# Editing a nanobody against a bacterial Zn-ribbon domain-containing OB-fold protein

Target sequence: MAWTKPIPVVEKVMKPFWEGLKNHRFLLMKCNECGAWYWPATYCRNHRNKPFFGSLSWTDASGQGKIISFNVTRVAMRPAFKDETPYVYALIQLSEGPIISSNIINCPAESVHIDMPVRVVYRDVAEINLTIPYFEPL

Starting nanobody, numbered sequentially: QVQLVESGGGLVQPGGSLRLSCAASRSLFDFLYIGWYRQAPGKERESVASHVSFLPPKYADSVKGRFTISRDNAKNTVYLQMNSLKPEDTAVYYCTTIERISLKSSWGQGTQVTVSS

Folding the sequences together gives this model.
């Protein structure tokens, strides 16, 4: 399920994810019967006859995964910040299965590679009451 | 350093419309957040319209249905379309951004909007 543009239904389904991040919890949807993980889903794909939200719960996940693809982009007018690697955008396959995209920080861009193990790092942005899940080397 | 330049403010009668522009010195894709705030005399600065890049736009209750945030990525410009203006909308309007990685915020110098007969 791809995130291509915002709609009200998708925003409501994802609200627990964003609220969890504010408490530094990394939540994914998990099937209550078979344990399959999603980010997000409206129903478990293994149980087509099961009730929609009645079979999935937002569950604490590991916040760990590996890089399966990435781009290094240079757009800054001045040298980047020493403690961040701001121009690495990656697809991360979480240990539980779902794929999330985010930036890789806290390492040199040159050290980023396919299959690199990573973990979530939470960045609170008080001005907009939001926490961003960046990833860093494990 | 991000520079933001607002324009399009002015004097307008109640019920009128204005479109504010905010020209950014960098690609709009570099921002996690782009928003409009306003500050009326003697009041605290308040969010009017905002867009976090992966969420729908949000609006203050006082402007919902009247104001629309939008952008032109080719021109690195953000807009605030303001319709059905009321005297209560009189304020200095500020464009603001938060960079995606550094999370640094930047603010324009503001543009005055005055709604009066």
């Amino acid at each position: 399920m791809a995130w291509t543009k915002p709609i009200p239904v998708v925003e409501k389904v994802m609200k627990p994810f964003w609220e969890g991040l504010k408490n530094h919890r990394f939540l994914l949807m998990k099937c209550n019967e078979c344990g399959a993980w999603y980010w997000p889903a409206t129903y478990c794909r293994n149980h087509r006859n099961k009730p929609f939200f009645g079979s999935l719960s937002w569950t604490d996940a590991s916040g760990q995964g590996k890089i399966i693809s990435f781009n290094v982009t240079r757009v800054a007018m001045r040298p980047a910040f020493k403690d961040e690697t701001p121009y690495v955008y990656a697809l991360i396959q979480l240990s539980e299965g779902p794929i999330i995209s985010s930036n890789i920080i806290n390492c040199p861009a040159e050290s980023v590679h396919i299959d690199m193990p990573v973990r979530v790092v939470y960045r609170d942005v008080a001005e907009i009451n939001l926490t961003i899940p960046y990833f860093e080397p494990l | 350093q991000v520079q933001l330049v607002e324009s399009g403010g002015g004097l307008v009668q109640p019920g009128g419309s204005l479109r504010l522009s905010c020209a950014a010195s960098r690609s709009l894709f570099d921002f996690l957040y782009i928003g409009w705030y306003r500050q009326a005399p003697g009041k605290e600065r308040e969010s009017v319209a905002s867009h976090v890049s992966f969420l729908p736009p949000k609006y203050a209750d006082s402007v919902k249905g009247r104001f629309t945030i939008s952008r032109d990525n080719a021109k690195n410009t953000v807009y605030l379309q303001m319709n059905s203006l009321k005297p209560e909308d009189t304020a200095v309007y500020y464009c603001t951004t938060i960079e995606r990685i550094s999370l640094k915020s930047s603010w324009g110098q503001g543009t005055q909007v005055t709604v009066s007969s």

All structures and binding effects described here come from computation, and none has been measured in an experiment.

## D30V + E99D

Neither D30 in the binder's CDR1 nor E99 in its CDR3 holds a steady contact with the target. With both edited, predicted binding is stronger, and the variant becomes the current lead.

V30 and D99 both pack against target Y87, and D99 also hydrogen-bonds to it. Elsewhere, binder L32 gains target I128, while binder I98 loses V125 and I128. Engaging the tyrosine's ring and its polar end probably helps, though the edits cannot be credited separately.

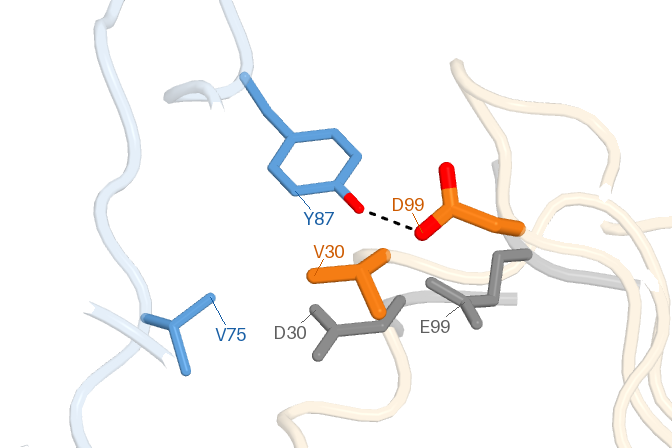
D30V + E99D beside target V75 and Y87, with old side chains gray, new ones orange and target residues blue. In every panel, a dashed line is a polar contact in that particular model; the text follows the consensus of the predictions, so the two can differ.

## F54D + L103K + S105D

In the binder, F54 of CDR2 rests against target W18 and I132. In CDR3, L103 lies against target R123 and V125, and S105 grazes target E127.

Predicted binding is much weaker than the current lead's, and no reliable bound arrangement emerges. Charges replacing two hydrophobic contacts are a likely cause, since burying a charge means stripping away its water.

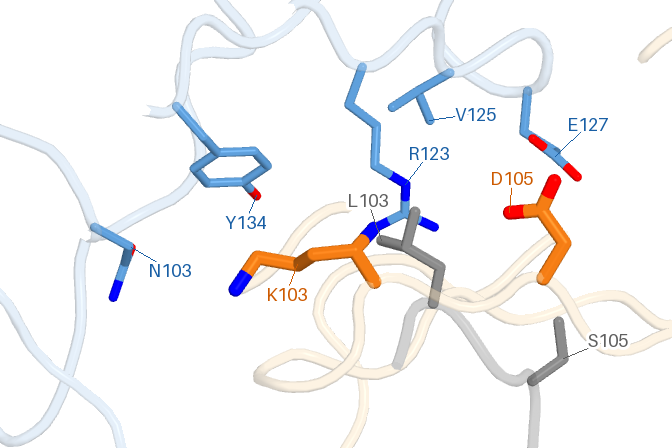
L103K + S105D near target R123, V125 and E127.

## L32Y + F54M + S105F

Binder L32 in CDR1 contacts target I128 and I132, F54 covers target W18 and I132, and S105 just reaches target E127.

This variant is expected to be a far weaker binder, and its placement is uncertain. Tyrosine may crowd the isoleucines, or flexible methionine may substitute poorly for a flat ring.

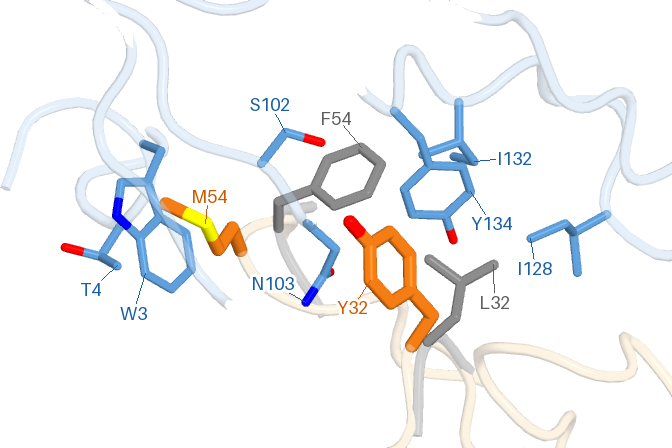
L32Y + F54M overlaid on the current lead's pose, near target I128 and I132.

## L55R + R100Y + S105K

Binder L55 in CDR2 brushes target L130, as S105 does target E127. R100 in CDR3 packs against target N103 and hydrogen-bonds through its backbone to target Y134.

Predicted binding is much weaker, with no dependable model of the complex. The backbone bond does not itself require arginine, so the ring's bulk or the charges added at 55 and 105 could be responsible.

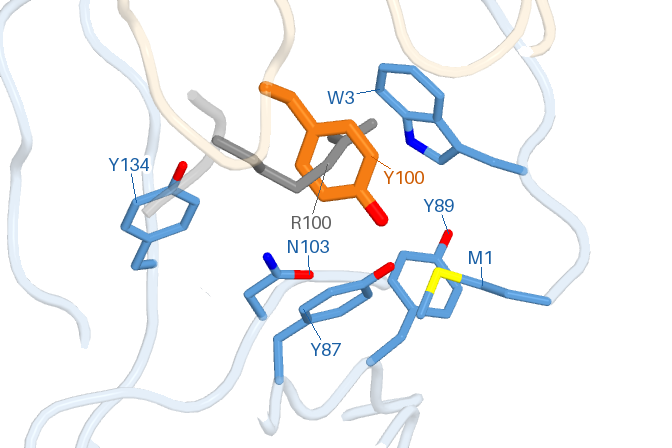
R100Y among target Y87, N103 and Y134.

## V30D + R100Y + L103G

The binder's V30 touches target Y87, its R100 meets target N103 and Y134, and its L103 covers target R123 and V125.

A much weaker binder is expected, and the model cannot place it confidently. Glycine removes the leucine's packing surface altogether, a plausible cost. The return to D30 and the tyrosine at 100 may also contribute.

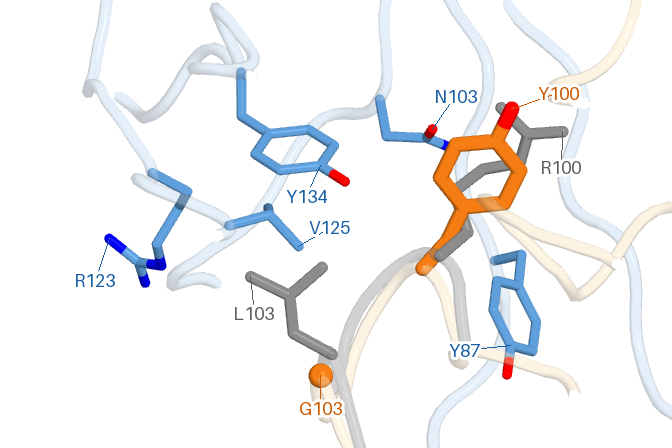
R100Y + L103G superimposed on the current lead's pose, near target N103, R123, V125 and Y134.

## V30E + D99E + S105R

Binder V30 and D99 both contact target Y87, with D99 supplying a hydrogen bond, while S105 skims target E127. Here predicted binding is weaker, so the current lead stays.

E30 packs against target V75 and Y87, binder F54 picks up target L130, and R105 still only skims E127. E99 loses the Y87 contacts and sits near the negative charge of target E84. That exchange may be a cost in this setting, but it is not tested alone.

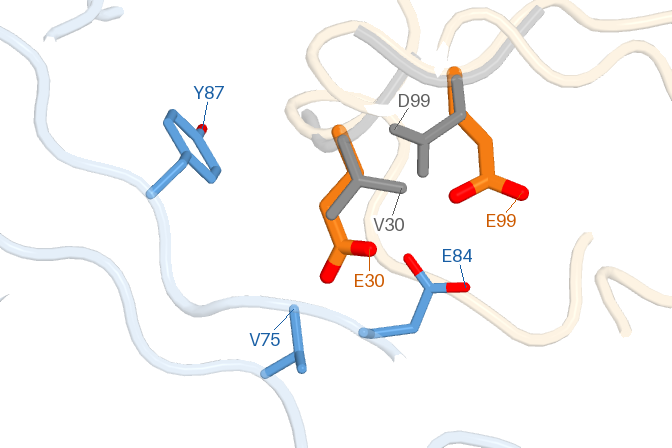
V30E + D99E near target V75, E84 and Y87.

## Y33R + P56E + I101P

Binder Y33 in CDR1 leans on target I128, P56 in CDR2 on target P6 and E11, and I101 in CDR3 on target Y87, N103 and I105.

The variant is expected to be a far weaker binder and has no trustworthy pose. Each edit carries a risk: arginine brings charge to a hydrophobic contact, glutamate may repel E11, and proline restricts the CDR3 backbone.

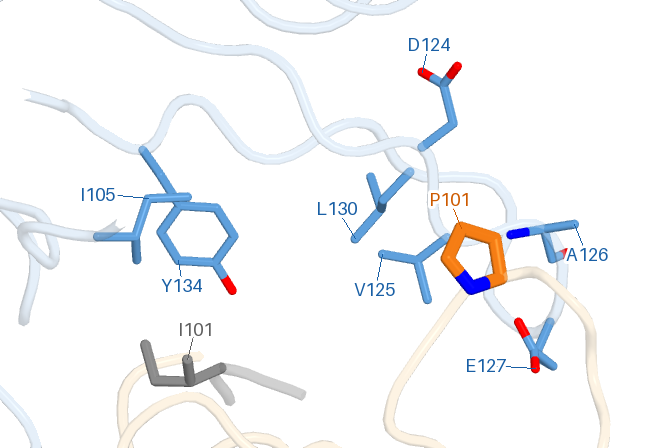
I101P laid onto the current lead's pose, with target I105, V125 and Y134.

## Y33W + L103H + S105A

The binder's Y33 contacts target I128, L103 contacts target R123 and V125, and S105 lies at the edge of target E127.

Predicted binding comes out much weaker, leaving the arrangement unresolved. Tryptophan keeps an aromatic ring but may be too large, and polar histidine may suit V125 less well than leucine does.

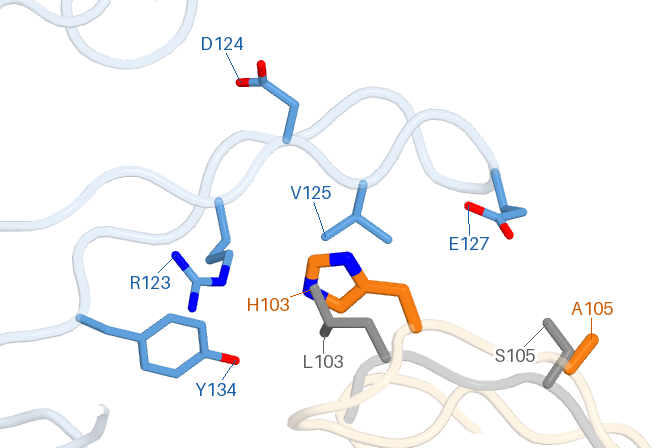
L103H + S105A overlaid on the current lead's pose, near target R123, V125 and E127.

## V30E + Y33L + V52L

Binder V30 sits against target Y87, Y33 against target I128, and V52 in CDR2 against target I128 and L130.

Once more a far weaker binder is expected, without a convincing pose. Both leucines are nonpolar, so if they are responsible, the patch probably demands a particular shape as well as hydrophobicity.

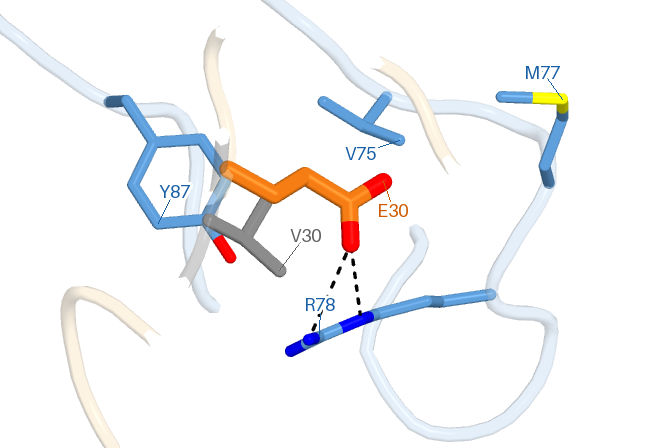
V30E near target V75, M77 and Y87.

## R26G + Y33S + V52T

R26 in the binder's CDR1 packs against target E84, forms a salt bridge with it and hydrogen-bonds to target Y87. Binder Y33 touches target I128, and V52 touches I128 and L130.

Predicted binding is much weaker, and the model settles on no firm placement. Glycine cannot make the salt bridge, while serine and threonine offer less nonpolar surface, so several losses may add up.

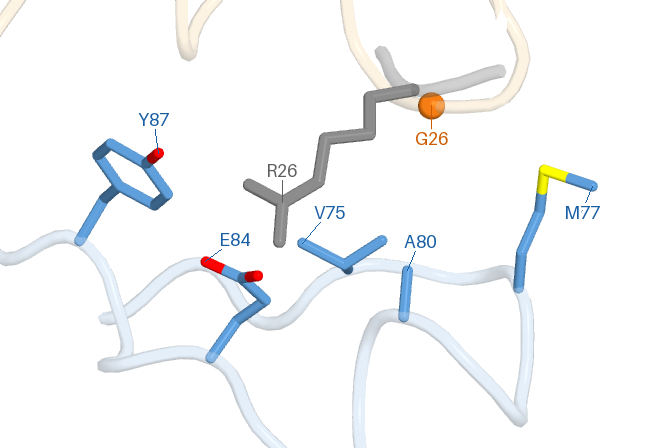
R26G superimposed on the current lead's pose, near target E84 and Y87.

## L55V + I101P + S105W

Binder L55 and S105 make only glancing contact with target L130 and E127, respectively. Binder I101 packs against target Y87, N103 and I105.

This combination is expected to be a much weaker binder, with its position in doubt. Proline, which stiffens the loop and lacks a backbone NH, is again a suspect, although the bulky tryptophan is another.

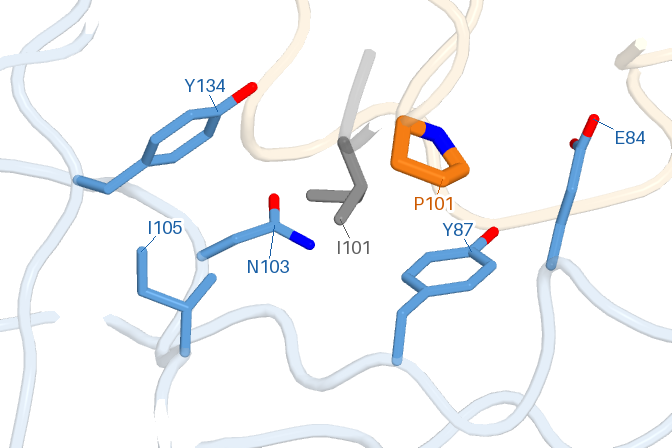
I101P among target Y87, N103, I105 and Y134.

## V30E + D99E + R100I

These edits replace the binder's V30 and D99, both on target Y87, and its R100, which contacts target N103 and Y134.

Predicted binding is far weaker, and no credible pose results. The same glutamates retained a pose alongside S105R, which suggests that isoleucine fits poorly at 100, though the variants also differ at 105.

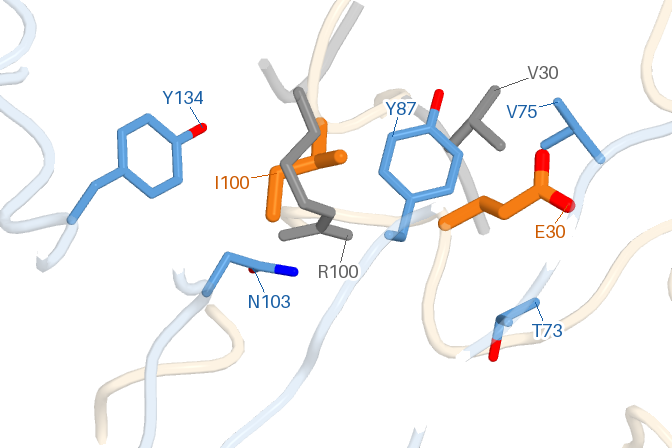
R100I + V30E near target V75, Y87, N103 and Y134.

## S53D + P56T + I101V

Binder S53 in CDR2 has no lasting target contact. P56 rests on target P6 and E11, and I101 on target Y87, N103 and I105. The variant is expected to be a stronger binder and takes over as the current lead.

The pose shifts. T56 packs against target P8 and E11 and hydrogen-bonds to E11 through both backbone and side chain. Binder L55 now packs against E11 too, and binder K58 forms a salt bridge with it. D53 only brushes target M1 and P6, while V101 keeps Y87 and N103 but loses I105.

The network around E11 is the likeliest source of the gain, since threonine offers hydrogen-bond donors that proline lacks. No variant isolates that edit, however.

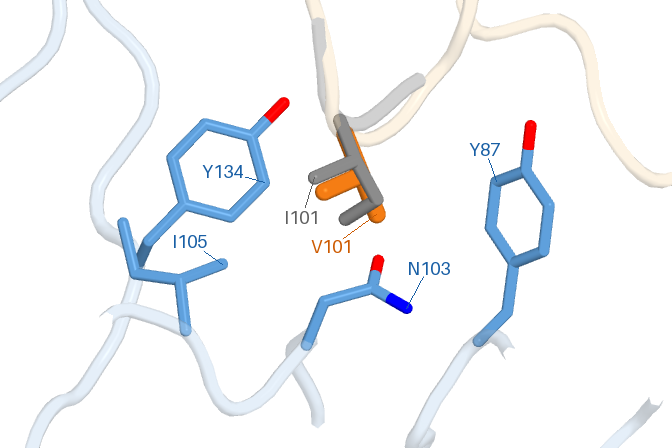
I101V beside target Y87, N103, I105 and Y134.

## V30E + R100T + S105T

In the current lead, binder V30 touches target Y87, R100 contacts target N103 and Y134, and S105 grazes target E127. Predicted binding is weaker, and the edits are not kept.

E30 forms a salt bridge with target R74 and still packs against Y87. T100 keeps the backbone bond to Y134 but loses N103, and T105 remains marginal. Binder R26 loses its hydrogen bond to Y87. The new salt bridge apparently does not make up for the other changes.

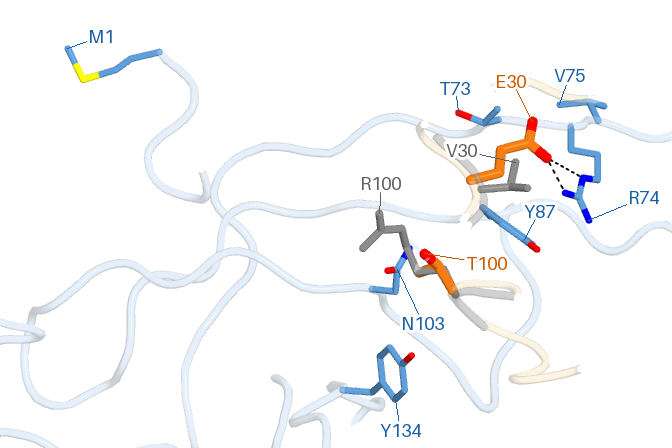
R100T + V30E near target R74, Y87, N103 and Y134.

## V30E + D99E + R100T

Binder V30 and D99 pack against target Y87, D99 hydrogen-bonds to it, and R100 engages target N103 and Y134. This time predicted binding is stronger, making the variant the current lead.

T100 packs against Y87, the backbone bond to Y134 now comes from binder V101, and binder I98 regains target I128. On the other hand, E30 has no steady contact, E99 lies near like-charged target E84, binder R26 loses its bond to Y87, and binder L32 loses I128.

These contacts do not clearly explain the gain. CDR3 may settle better in this combination. Each of these edits also appears in a variant with weaker predicted binding, so their value seems to depend on context.

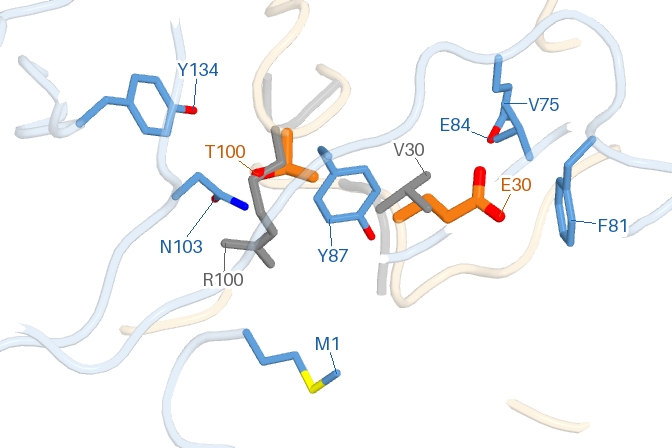
R100T + V30E near target E84, Y87, N103 and Y134.

## E30R + L32R + I98V

Binder E30 has no stable target partner, L32 packs against target I132, and I98 in CDR3 packs against target I128.

The variant is expected to be a much weaker binder, lacks a reliable pose and is set aside. Arginine beside nonpolar I132 is a plausible cause, and the shorter valine may fall short of I128.

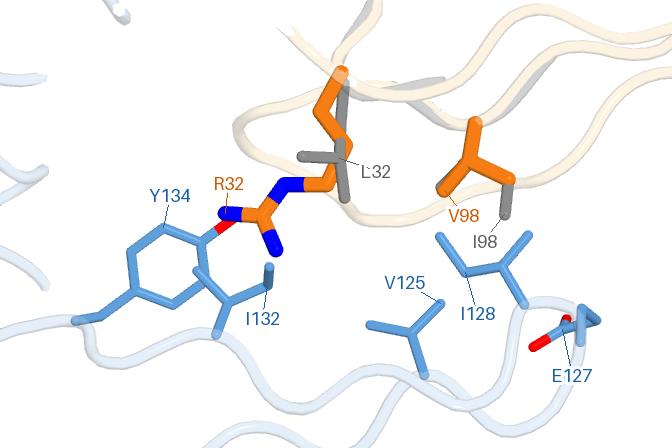
I98V + L32R laid onto the current lead's pose, near target I128 and I132.

## What the predictions favor

The best design overall comes from V30E + D99E + R100T. It differs from the start by D30E + S53D + P56T + R100T + I101V. Its predicted binding is much stronger than the starting nanobody's, and its interface is modelled with confidence.

Final sequence: QVQLVESGGGLVQPGGSLRLSCAASRSLFEFLYIGWYRQAPGKERESVASHVDFLTPKYADSVKGRFTISRDNAKNTVYLQMNSLKPEDTAVYYCTTIETVSLKSSWGQGTQVTVSS

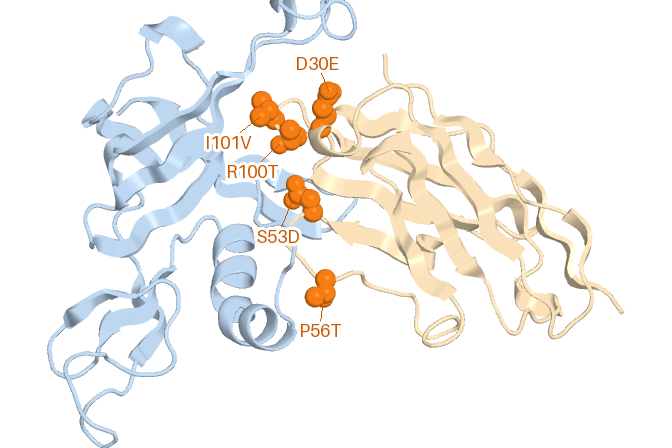
The final complex, with the target pale blue, the binder pale orange and side chains that differ from the start as orange spheres.

The predictions favor keeping a closely fitted hydrophobic surface. Binder Y33 and I98 cover target I128, L32 covers I132, V52 covers L130, F54 covers W18 and I132, and L103 covers R123 and V125. Every variant that changes these positions has much weaker predicted binding, although always with several edits at once.

The target's acidic residues suit donors and positive charges. Binder T56 and K58 engage target E11, with L55 packed alongside, and binder R26 pairs with target E84. In CDR3, the compact, branched T100 and V101 pack against target Y87, and V101 also contacts N103 and makes a backbone bond to Y134. The best residues at binder positions 30 and 99 appear to depend on their neighbours.

The predictions argue against adding charge to the hydrophobic contacts or reshaping them, against tyrosine or isoleucine at binder position 100, and against proline at 101. They also give no reason to change binder S105, which hardly reaches the target and is never edited in a variant with stronger predicted binding.